# Fitting a minibinder to a bacterial flavin reductase-like protein

A surface built from strands and loops poses a mixed chemical problem. Nonpolar side chains lie among polar groups and exposed backbone, and a binder must compensate for the water it displaces from them. The target here is such a surface on a bacterial flavin reductase-like domain-containing protein, and the binder is a helical design of 85 residues. All structures and outcomes below are computed, and none rests on a binding measurement.

Target sequence: MGHFVTGVTVITTKDRAGSAFGLTANAFASLSLDPPLVLVCIDKSVQCYSCFEESKLFAANILSEEQEEISKRFATKGIEKFAGLEWRISEHGLALLNGAIGCIECKIVQVHDGGDHTIMVGEILRAAASGDRPLLFFQGKYYRLP

Starting binder: SDKLAILEILLFIFKQGLYIVPNPELRKIILKLVKERWTDEAIDKAFKKYGYTEEEADRFKKRYDEMMDELEEDAEDDEDDEDDN

Here is the predicted structure of the unmutated complex.
């Protein structure tokens, strides 16, 4: 047993006009318990990269085992990612995906250069947990808890 | 409350582990940042602050050490995959 099974997270943000954007995260991790910090790695080439700089906000949507198609959708360029989904706008103006087992809204408080990615450190502003059966990912494939 | 929900989510994220990061240099930076913050003392302090038992903190520290060892091993394998030893 030398391999980690991980959860799957969709990161959402917004542009200056308030339009929602999102992507399936390559890396998302808890960084600090107090203050409550997380980090996310954002590919510098993504279309919505400037939205992180403009809004200084993101939400992390921790996907349920029922949301494999959402994970694939937000990992695919050139499609209407939000079309046909159930989602809502939070009080911070961020898209929250219905059905996620957890949603975290963050303000970006630090950035670190990671080459072709930027590590963005978010301080949690609000969090909600609403399920216990996550979508799992291991070696390019999706799984569910037994 | 919001503070309890935040802690529960942070612990949930941690129990699920870090996502696999394809860039080895990025993985090294992330591991360094996490190690700087998740010391034994910091874990004990946070668990005590939020009402968890010492036994729960010890179990978490053990799980954390195992996860970090595997993440460090994966990062080294990506860069140093020769038969050195």
């Amino acid at each position: 047993m030398g391999h980690f099974v991980t959860g799957v997270t969709v990161i959402t943000t917004k542009d200056r006009a308030g339009s929602a954007f999102g992507l399936t995260a390559n890396a998302f991790a808890s960084l600090s318990l107090d203050p409550p910090l997380v980090l996310v790695c954002i590919d510098k080439s993504v279309q919505c990269y400037s939205c992180f700089e403009e809004s200084k906000l993101f939400a992390a949507n921790i996907l349920s085992e029922e949301q494999e198609e959402i994970s694939k959708r937000f990992a695919t360029k050139g499609i209407e990612k939000f079309a046909g989904l159930e989602w809502r706008i939070s009080e911070h103006g961020l898209a929250l995906l219905n059905g996620a087992i957890g949603c975290i809204e963050c303000k970006i408080v630090q950035v670190h250069d990671g080459g072709d990615h930027t590590i963005m450190v978010g301080e949690i502003l609000r969090a909600a947990a609403s399920g216990d059966r996550p979508l799992l990912f291991f070696q390019g494939k999706y799984y569910r808890l037994p | 409350s919001d503070k309890l929900a935040i802690l529960e989510i942070l612990l949930f994220i941690f129990k699920q582990g870090l996502y696999i990061v394809p860039n080895p240099e990025l993985r090294k930076i992330i591991l360094k940042l996490v190690k700087e913050r998740w010391t034994d003392e910091a874990i004990d302090k946070a668990f005590k602050k939020y009402g968890y038992t010492e036994e729960e903190a010890d179990r978490f520290k053990k799980r954390y050490d195992e996860m970090m060892d595997e993440l460090e091993e994966d990062a080294e394998d990506d860069e140093d995959d020769e038969d050195d030893n």

Each mutant is made from the reference, the best design so far, and compared with it. Edits always refer to the binder. The first reference is the starting design, which has no reliably predicted binding position.

## Helix 3 and accompanying positions

F14K+L33V is predicted to diminish binding and is discarded. It puts a charge in a loop and shortens a helix 3 side chain, but neither design can be placed on the target with confidence, so contacts cannot explain the result.

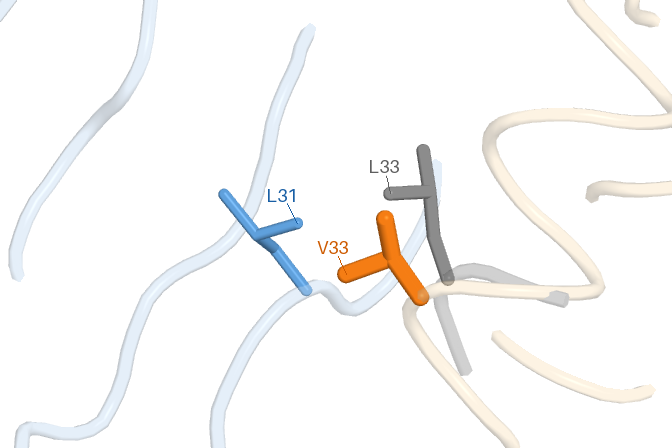
L33V near target Leu31, with the old binder laid onto the new pose, the old side chain gray, the new one orange and the target residue blue. Only one of the repeated predictions is pictured each time, with dashes for its possible hydrogen bonds; a bond that most other predictions lack is treated as absent in the text.

I29K is predicted to boost binding and becomes the reference. The binder now has a defined position, in which its Lys29 in helix 3 hydrogen-bonds to the backbone of target Asp113. Isoleucine's side chain cannot make this bond, which may help locate the helix.

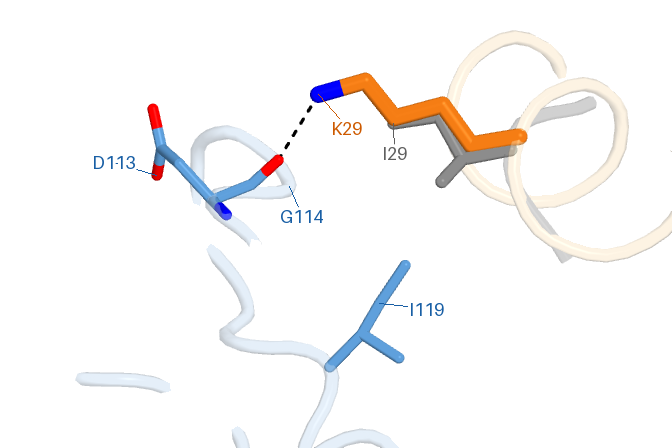
I29K with target Asp113, Gly114 and Ile119.

For I20N+R37Y+E70Q, the predicted effect is positive, and all three edits are kept. Binder Arg37 rests against target Leu31, whereas the tyrosine also covers target Ser32 and Leu37 and hydrogen-bonds to Gln110. Binder Asn20 gives up isoleucine's packing on target Gly2 and Phe137 for glancing contacts, while position 70 stays against target Phe4. Tyrosine's ring and hydroxyl plausibly suit its mixed surroundings, though its contribution is not isolated.

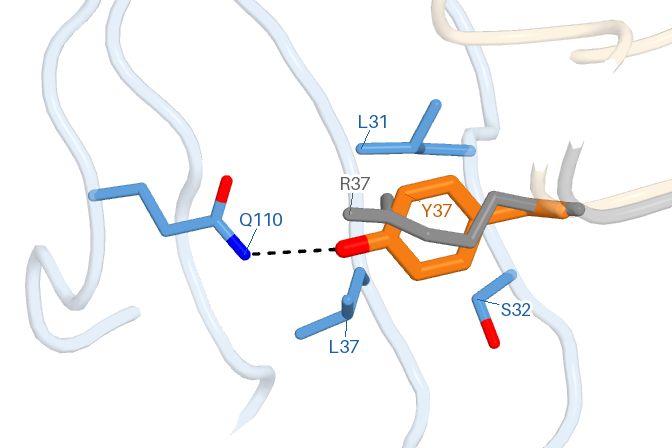
R37Y with target Leu31, Ser32, Leu37 and Gln110.

## Helix 1 and the target strand around Ser30

L10Q+M67Q leaves predicted binding about the same and is not kept. Binder Gln10 retains leucine's packing on target Ser30, Leu33 and Ile124, loses Pro36, and hydrogen-bonds to Ser30 and the backbone of Ser32 and Leu37. Binder position 67 lets go of target Phe4. The polar gains may offset the lost packing.

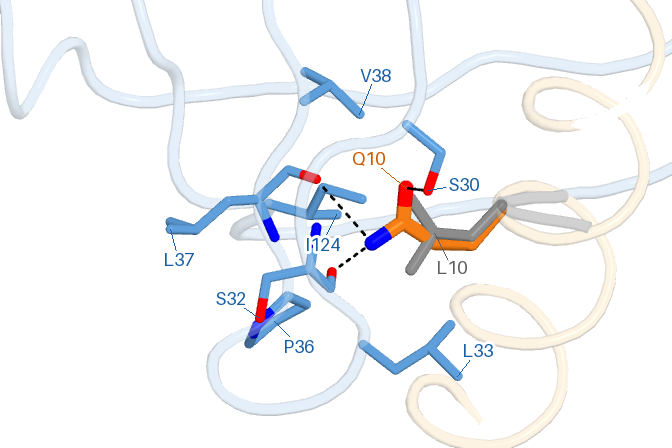
L10Q with target Ser30, Ser32, Leu33, Pro36, Leu37 and Ile124.

The predicted effect of F12A+Q16R+L33M is neutral, so the reference stands. Binder Ala12 loses the ring's contacts with target Ile62, Ile101 and Pro134, and binder Arg16 lacks glutamine's bond to the backbone of target Gly7. Binder Met33 reaches beyond target His112 to Leu31 and Ile119, which may compensate.

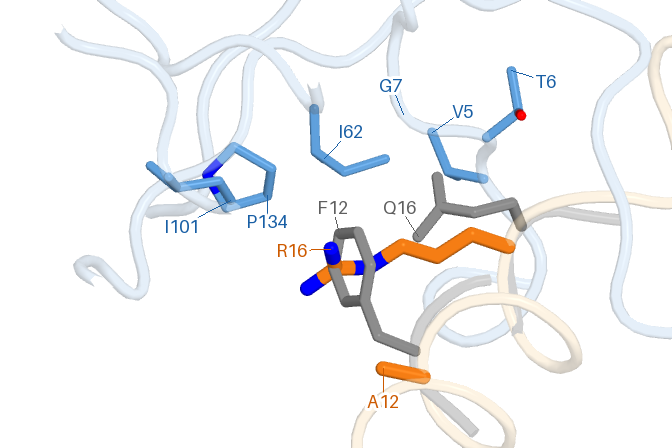
Q16R and F12A with target Thr6, Gly7, Ile62, Ile101 and Pro134.

The L10F+E73D mutant is predicted to bind more weakly and is dropped. Binder Phe10 exchanges leucine's contacts with target Pro36 and Ile124 for Ser32 and Val38. Binder position 73 stays clear of the target in both designs, so a poorer fit of the larger ring is the likelier cause.

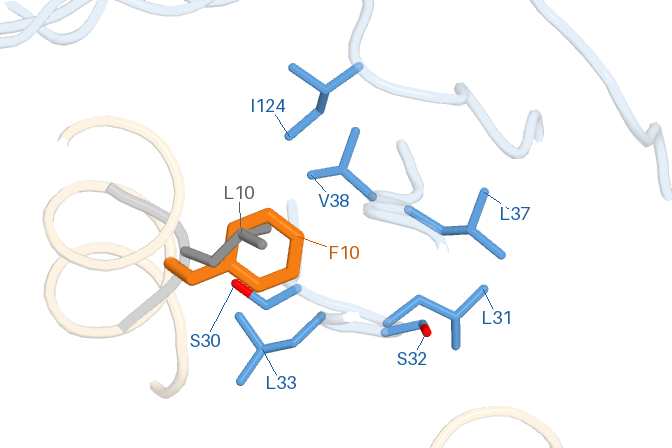
L10F with target Ser30, Ser32, Leu33, Val38 and Ile124.

## Loop residue 38 and the surrounding helices

W38T+A46L+M67A has a strongly negative predicted effect and is rejected. In the reference, binder Trp38 lies along target Ser30 to Leu33, binder Ala46 touches target Leu33, and binder Met67 touches target Phe4. The mutant has no dependable placement. Lost surface or crowding at position 46 could contribute, but the edits cannot be separated.

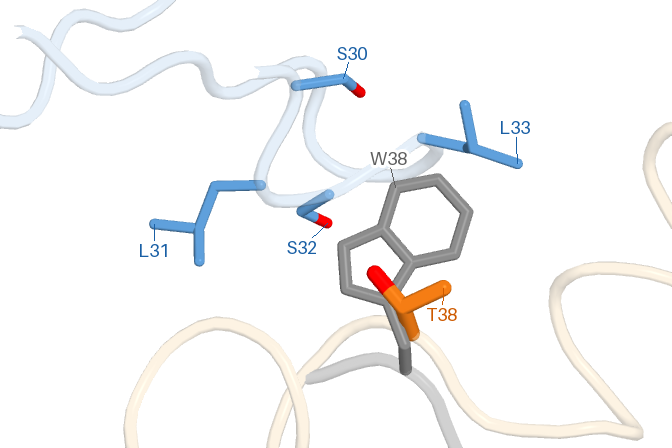
W38T with target Ser30, Leu31, Ser32 and Leu33.

W38R+F47M+K49Y is predicted to diminish binding and is not kept. Binder Arg38 hydrogen-bonds to target Ser30 and Leu31 but lacks tryptophan's packing. In helix 4, Met47 only grazes target Leu33, which the phenylalanine covers, and binder Tyr49 loses lysine's salt bridge to target Asp34. The new hydrogen bonds apparently do not repay these losses.

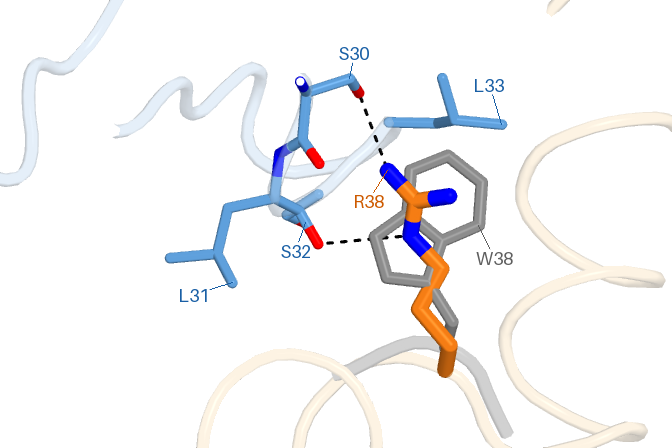
W38R with target Ser30, Leu31, Ser32 and Leu33.

With A5S+Y19H+L26Y, the mutant is predicted to bind much more weakly and is discarded. Binder Tyr26 keeps leucine's contacts with target Cys41, His117 and Ile119 and adds Gly114, while binder His19 stays on target Phe4. However, binder Ser5 loses a marginal contact with target Ala127, and binder Ile6 leaves target Pro36 and Ile124. The added bulk or polarity may disturb how the helices sit.

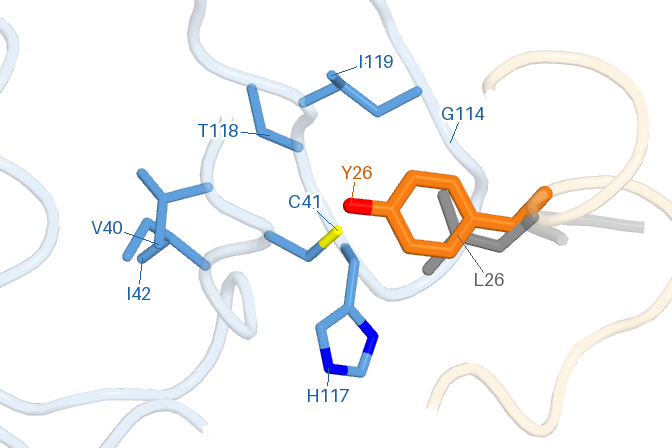
L26Y with target Cys41, Gly114, His117 and Ile119.

Y19F+E73Q makes little difference to predicted binding, and the reference is retained. Without its hydroxyl, binder residue 19 only brushes target Phe4 and Thr6, and binder position 73 still has no lasting contact. Looser packing on target Phe4 seems tolerable.

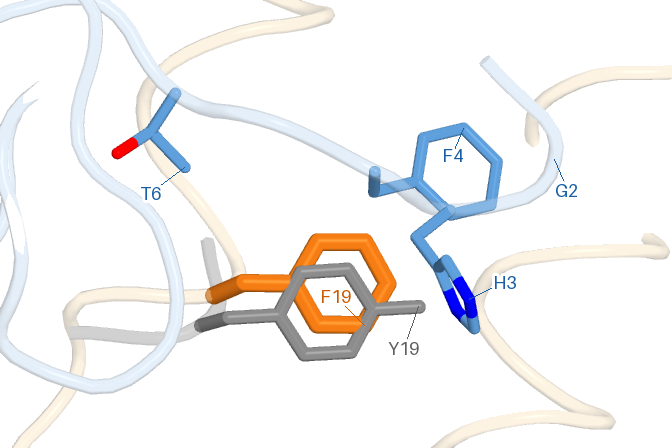
Y19F with target Gly2, His3, Phe4 and Thr6.

F47A+K49A is predicted to diminish binding sharply and is rejected. The edits remove the ring that covers target Leu33 and the charge that pairs with target Asp34, and the binder can no longer be placed reliably. This suggests that the helix 4 pair acts as an anchor, although each residue's share is unknown.

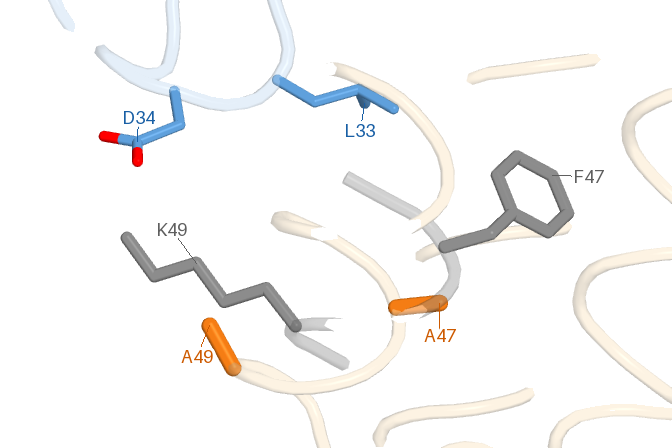
K49A and F47A with target Leu33 and Asp34.

W38Q has a neutral predicted effect and is not adopted. Binder Gln38 keeps the packing on target Leu31 and Ser32 but loses tryptophan's wider coverage and its bond to the Leu31 backbone. Binder Val34 and Phe60 gain contacts with target Leu31 and Leu33, respectively, so other side chains may substitute for the large ring.

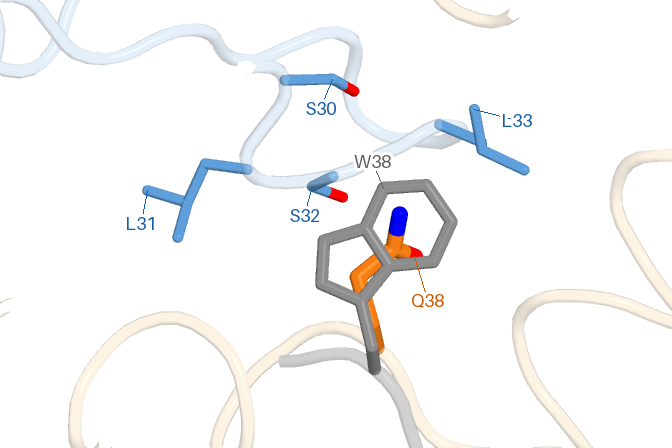
W38Q with target Ser30, Leu31, Ser32 and Leu33.

## The amino-terminal helices and the target strands

For I9E+F12H+L18V, the predicted effect is negative, and the reference stays. Binder position 9 loses target Ile104 and Ala127, position 12 loses target Ile62, Ile101 and Pro134, and position 18 loses target Ala29. The binder also shifts on the target. Polar groups probably suit these nonpolar patches poorly, and valine may be too short.

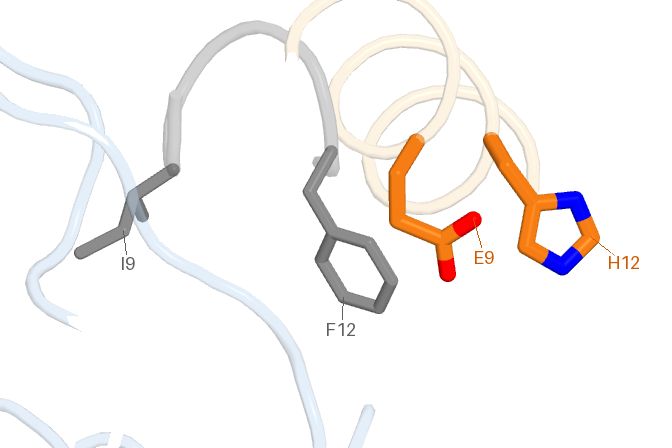
I9E and F12H, with the old binder laid onto the new pose.

The D2Q+A5L mutant is predicted to bind more tightly and becomes the reference. Both original helix 1 residues only skim the strand around target Ala127. Binder Gln2 now hydrogen-bonds to that residue's backbone, and binder Leu5 lies against target Ala127 and Ala128. The longer side chains appear to close a gap.

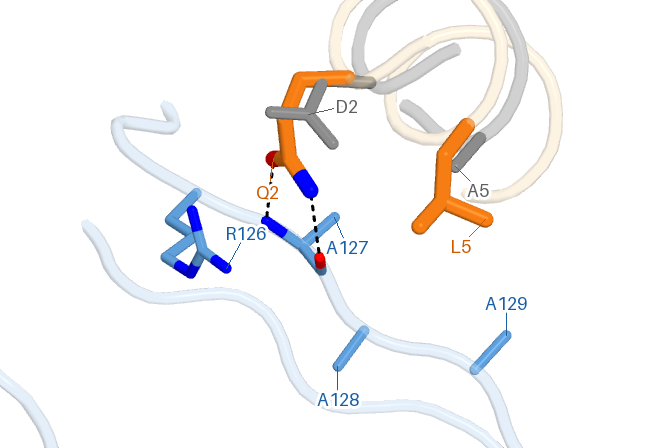
A5L and D2Q with target Arg126, Ala127, Ala128 and Ala129.

Q2N+L18M+L26F is predicted to diminish binding greatly and is dropped. The shorter binder Asn2 loses the bond to target Ala127, binder Met18 leaves target Ala29, and binder Phe26 loses target Cys41, His117 and Ile119. Each edit preserves general chemical character, which suggests that length and shape matter.

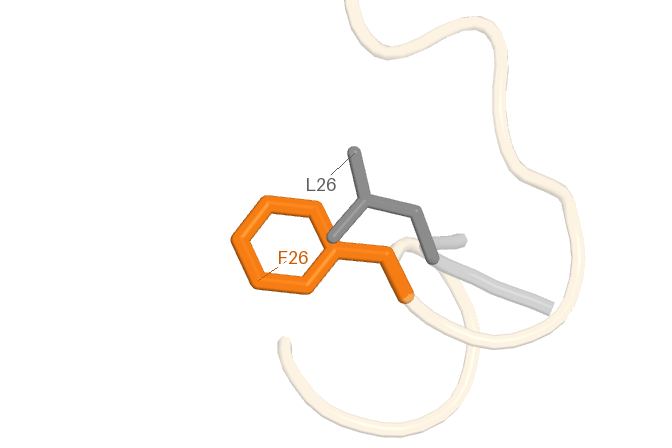
L26F, with the old binder laid onto the new pose.

L7F+F12Y+F14G is predicted to boost binding and is carried forward. Binder Phe7 stays on target Leu33, and binder Tyr12 keeps target Ile62 and Ile101 but not Pro134. Binder Gly14 retains the loop's bond to target Ser30 and adds a backbone-to-backbone hydrogen bond with it. Glycine's flexibility may let the loop approach the strand, though the other edits could also contribute.

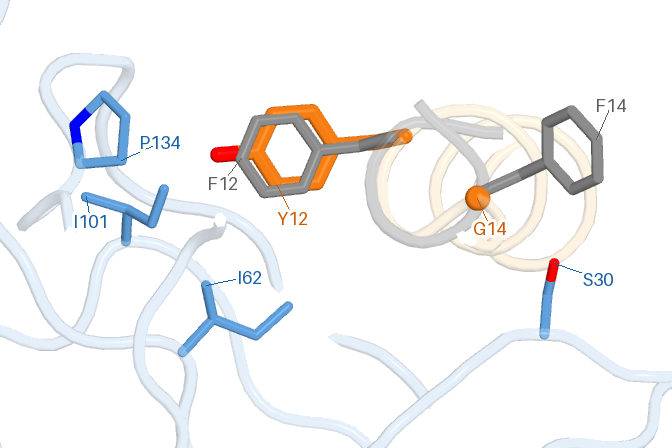
F12Y and F14G with target Ser30, Ile62, Ile101 and Pro134.

## Helix 5 and the middle of the binder

The predicted effect of W38Q+D77E is positive, and this mutant becomes the reference. Binder Gln38 only brushes the stretch that tryptophan covers, while binder Lys15 gains packing on target Ser30 and binder Phe60 on target Leu33. Position 77 has no stable contact before or after. Since W38Q alone is neutral in an earlier reference, the gain may depend on the intervening edits or indirectly on D77E.

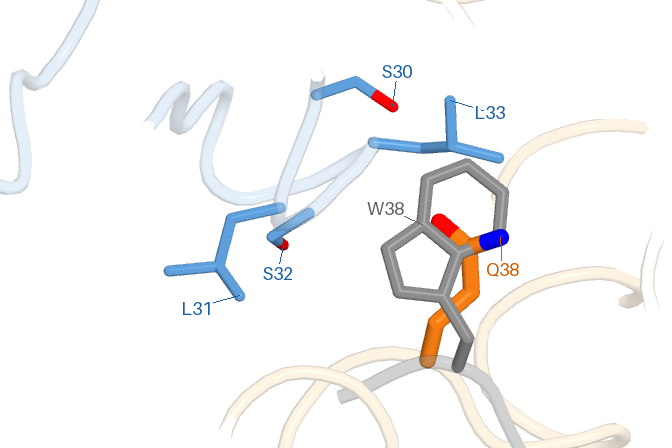
W38Q beside target Ser30, Leu31, Ser32 and Leu33.

Y19F+M67Q leaves predicted binding essentially unchanged and is not kept. Either ring at binder position 19 rests on target Phe4, and position 67 has no persistent contact in either design. The hydroxyl again appears dispensable.

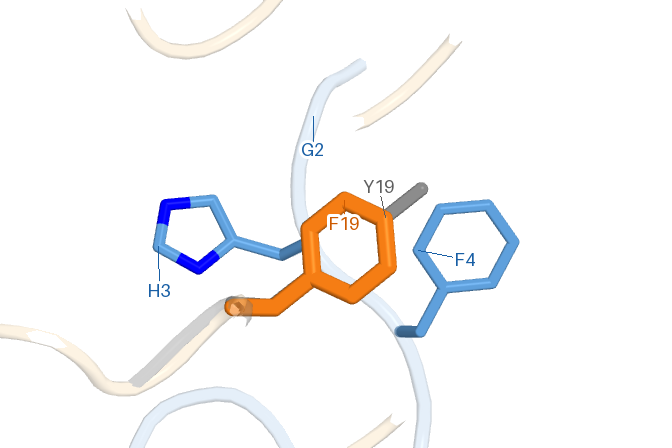
Y19F with target Gly2, His3 and Phe4.

The I30A+T53S+F60Y mutant is predicted to bind about as tightly as the reference, which is retained. Binder Ala30 loses most of isoleucine's contact with target Leu39 and Ile119, position 53 stays off the target, and binder Tyr60 remains on target Leu33. Hydrogen bonds to target Ser30 are lost, but new contacts from binder Val21 to target Cys41 and from binder Gln38 to target Leu31 may compensate.

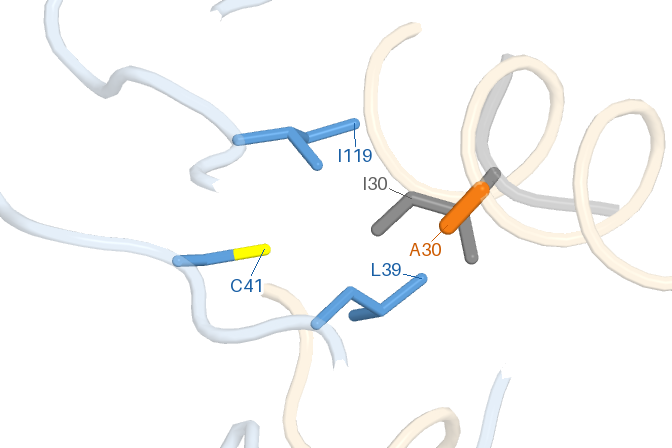
I30A with target Leu39, Cys41 and Ile119.

## The whole interface

The best design carries D2Q+A5L+L7F+F12Y+F14G+I20N+I29K+R37Y+W38Q+E70Q+D77E. It has a confidently modelled interface and is predicted to bind far more tightly than the start.

Final binder: SQKLLIFEILLYIGKQGLYNVPNPELRKKILKLVKEYQTDEAIDKAFKKYGYTEEEADRFKKRYDEMMDQLEEDAEEDEDDEDDN

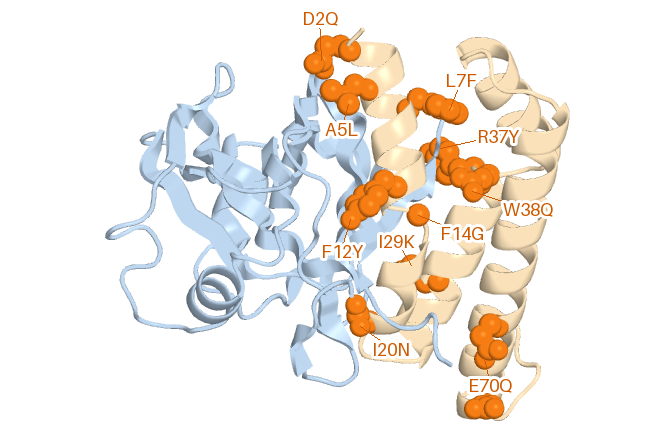
The final complex, with the target pale blue, the binder pale orange and side chains that differ from the start as orange spheres.

The predictions favor nonpolar cover for target Leu33, supplied by binder Phe7, Leu10, Leu11, Ala46, Phe47 and Phe60, with binder Lys49 pairing with the adjacent target Asp34. Aliphatic side chains at binder positions 5, 6, 9, 13, 18 and 26 extend the packing across the target strands, and binder Tyr37 combines packing with a bond to target Gln110.

They also favor polar groups that reach the target backbone: binder Gln2 to target Ala127, binder Lys29 to target Asp113, and the binder's Gly14 loop to target Ser30. Of these, only Lys29 has its benefit isolated by a single edit. Binder position 19 accepts tyrosine or phenylalanine, and position 38 tryptophan or glutamine.

On the evidence of combined edits, the predictions disfavor aromatic rings at binder positions 10 and 26, a charge at position 9, replacement of binder Leu18, and the joint removal of binder Phe47 and Lys49.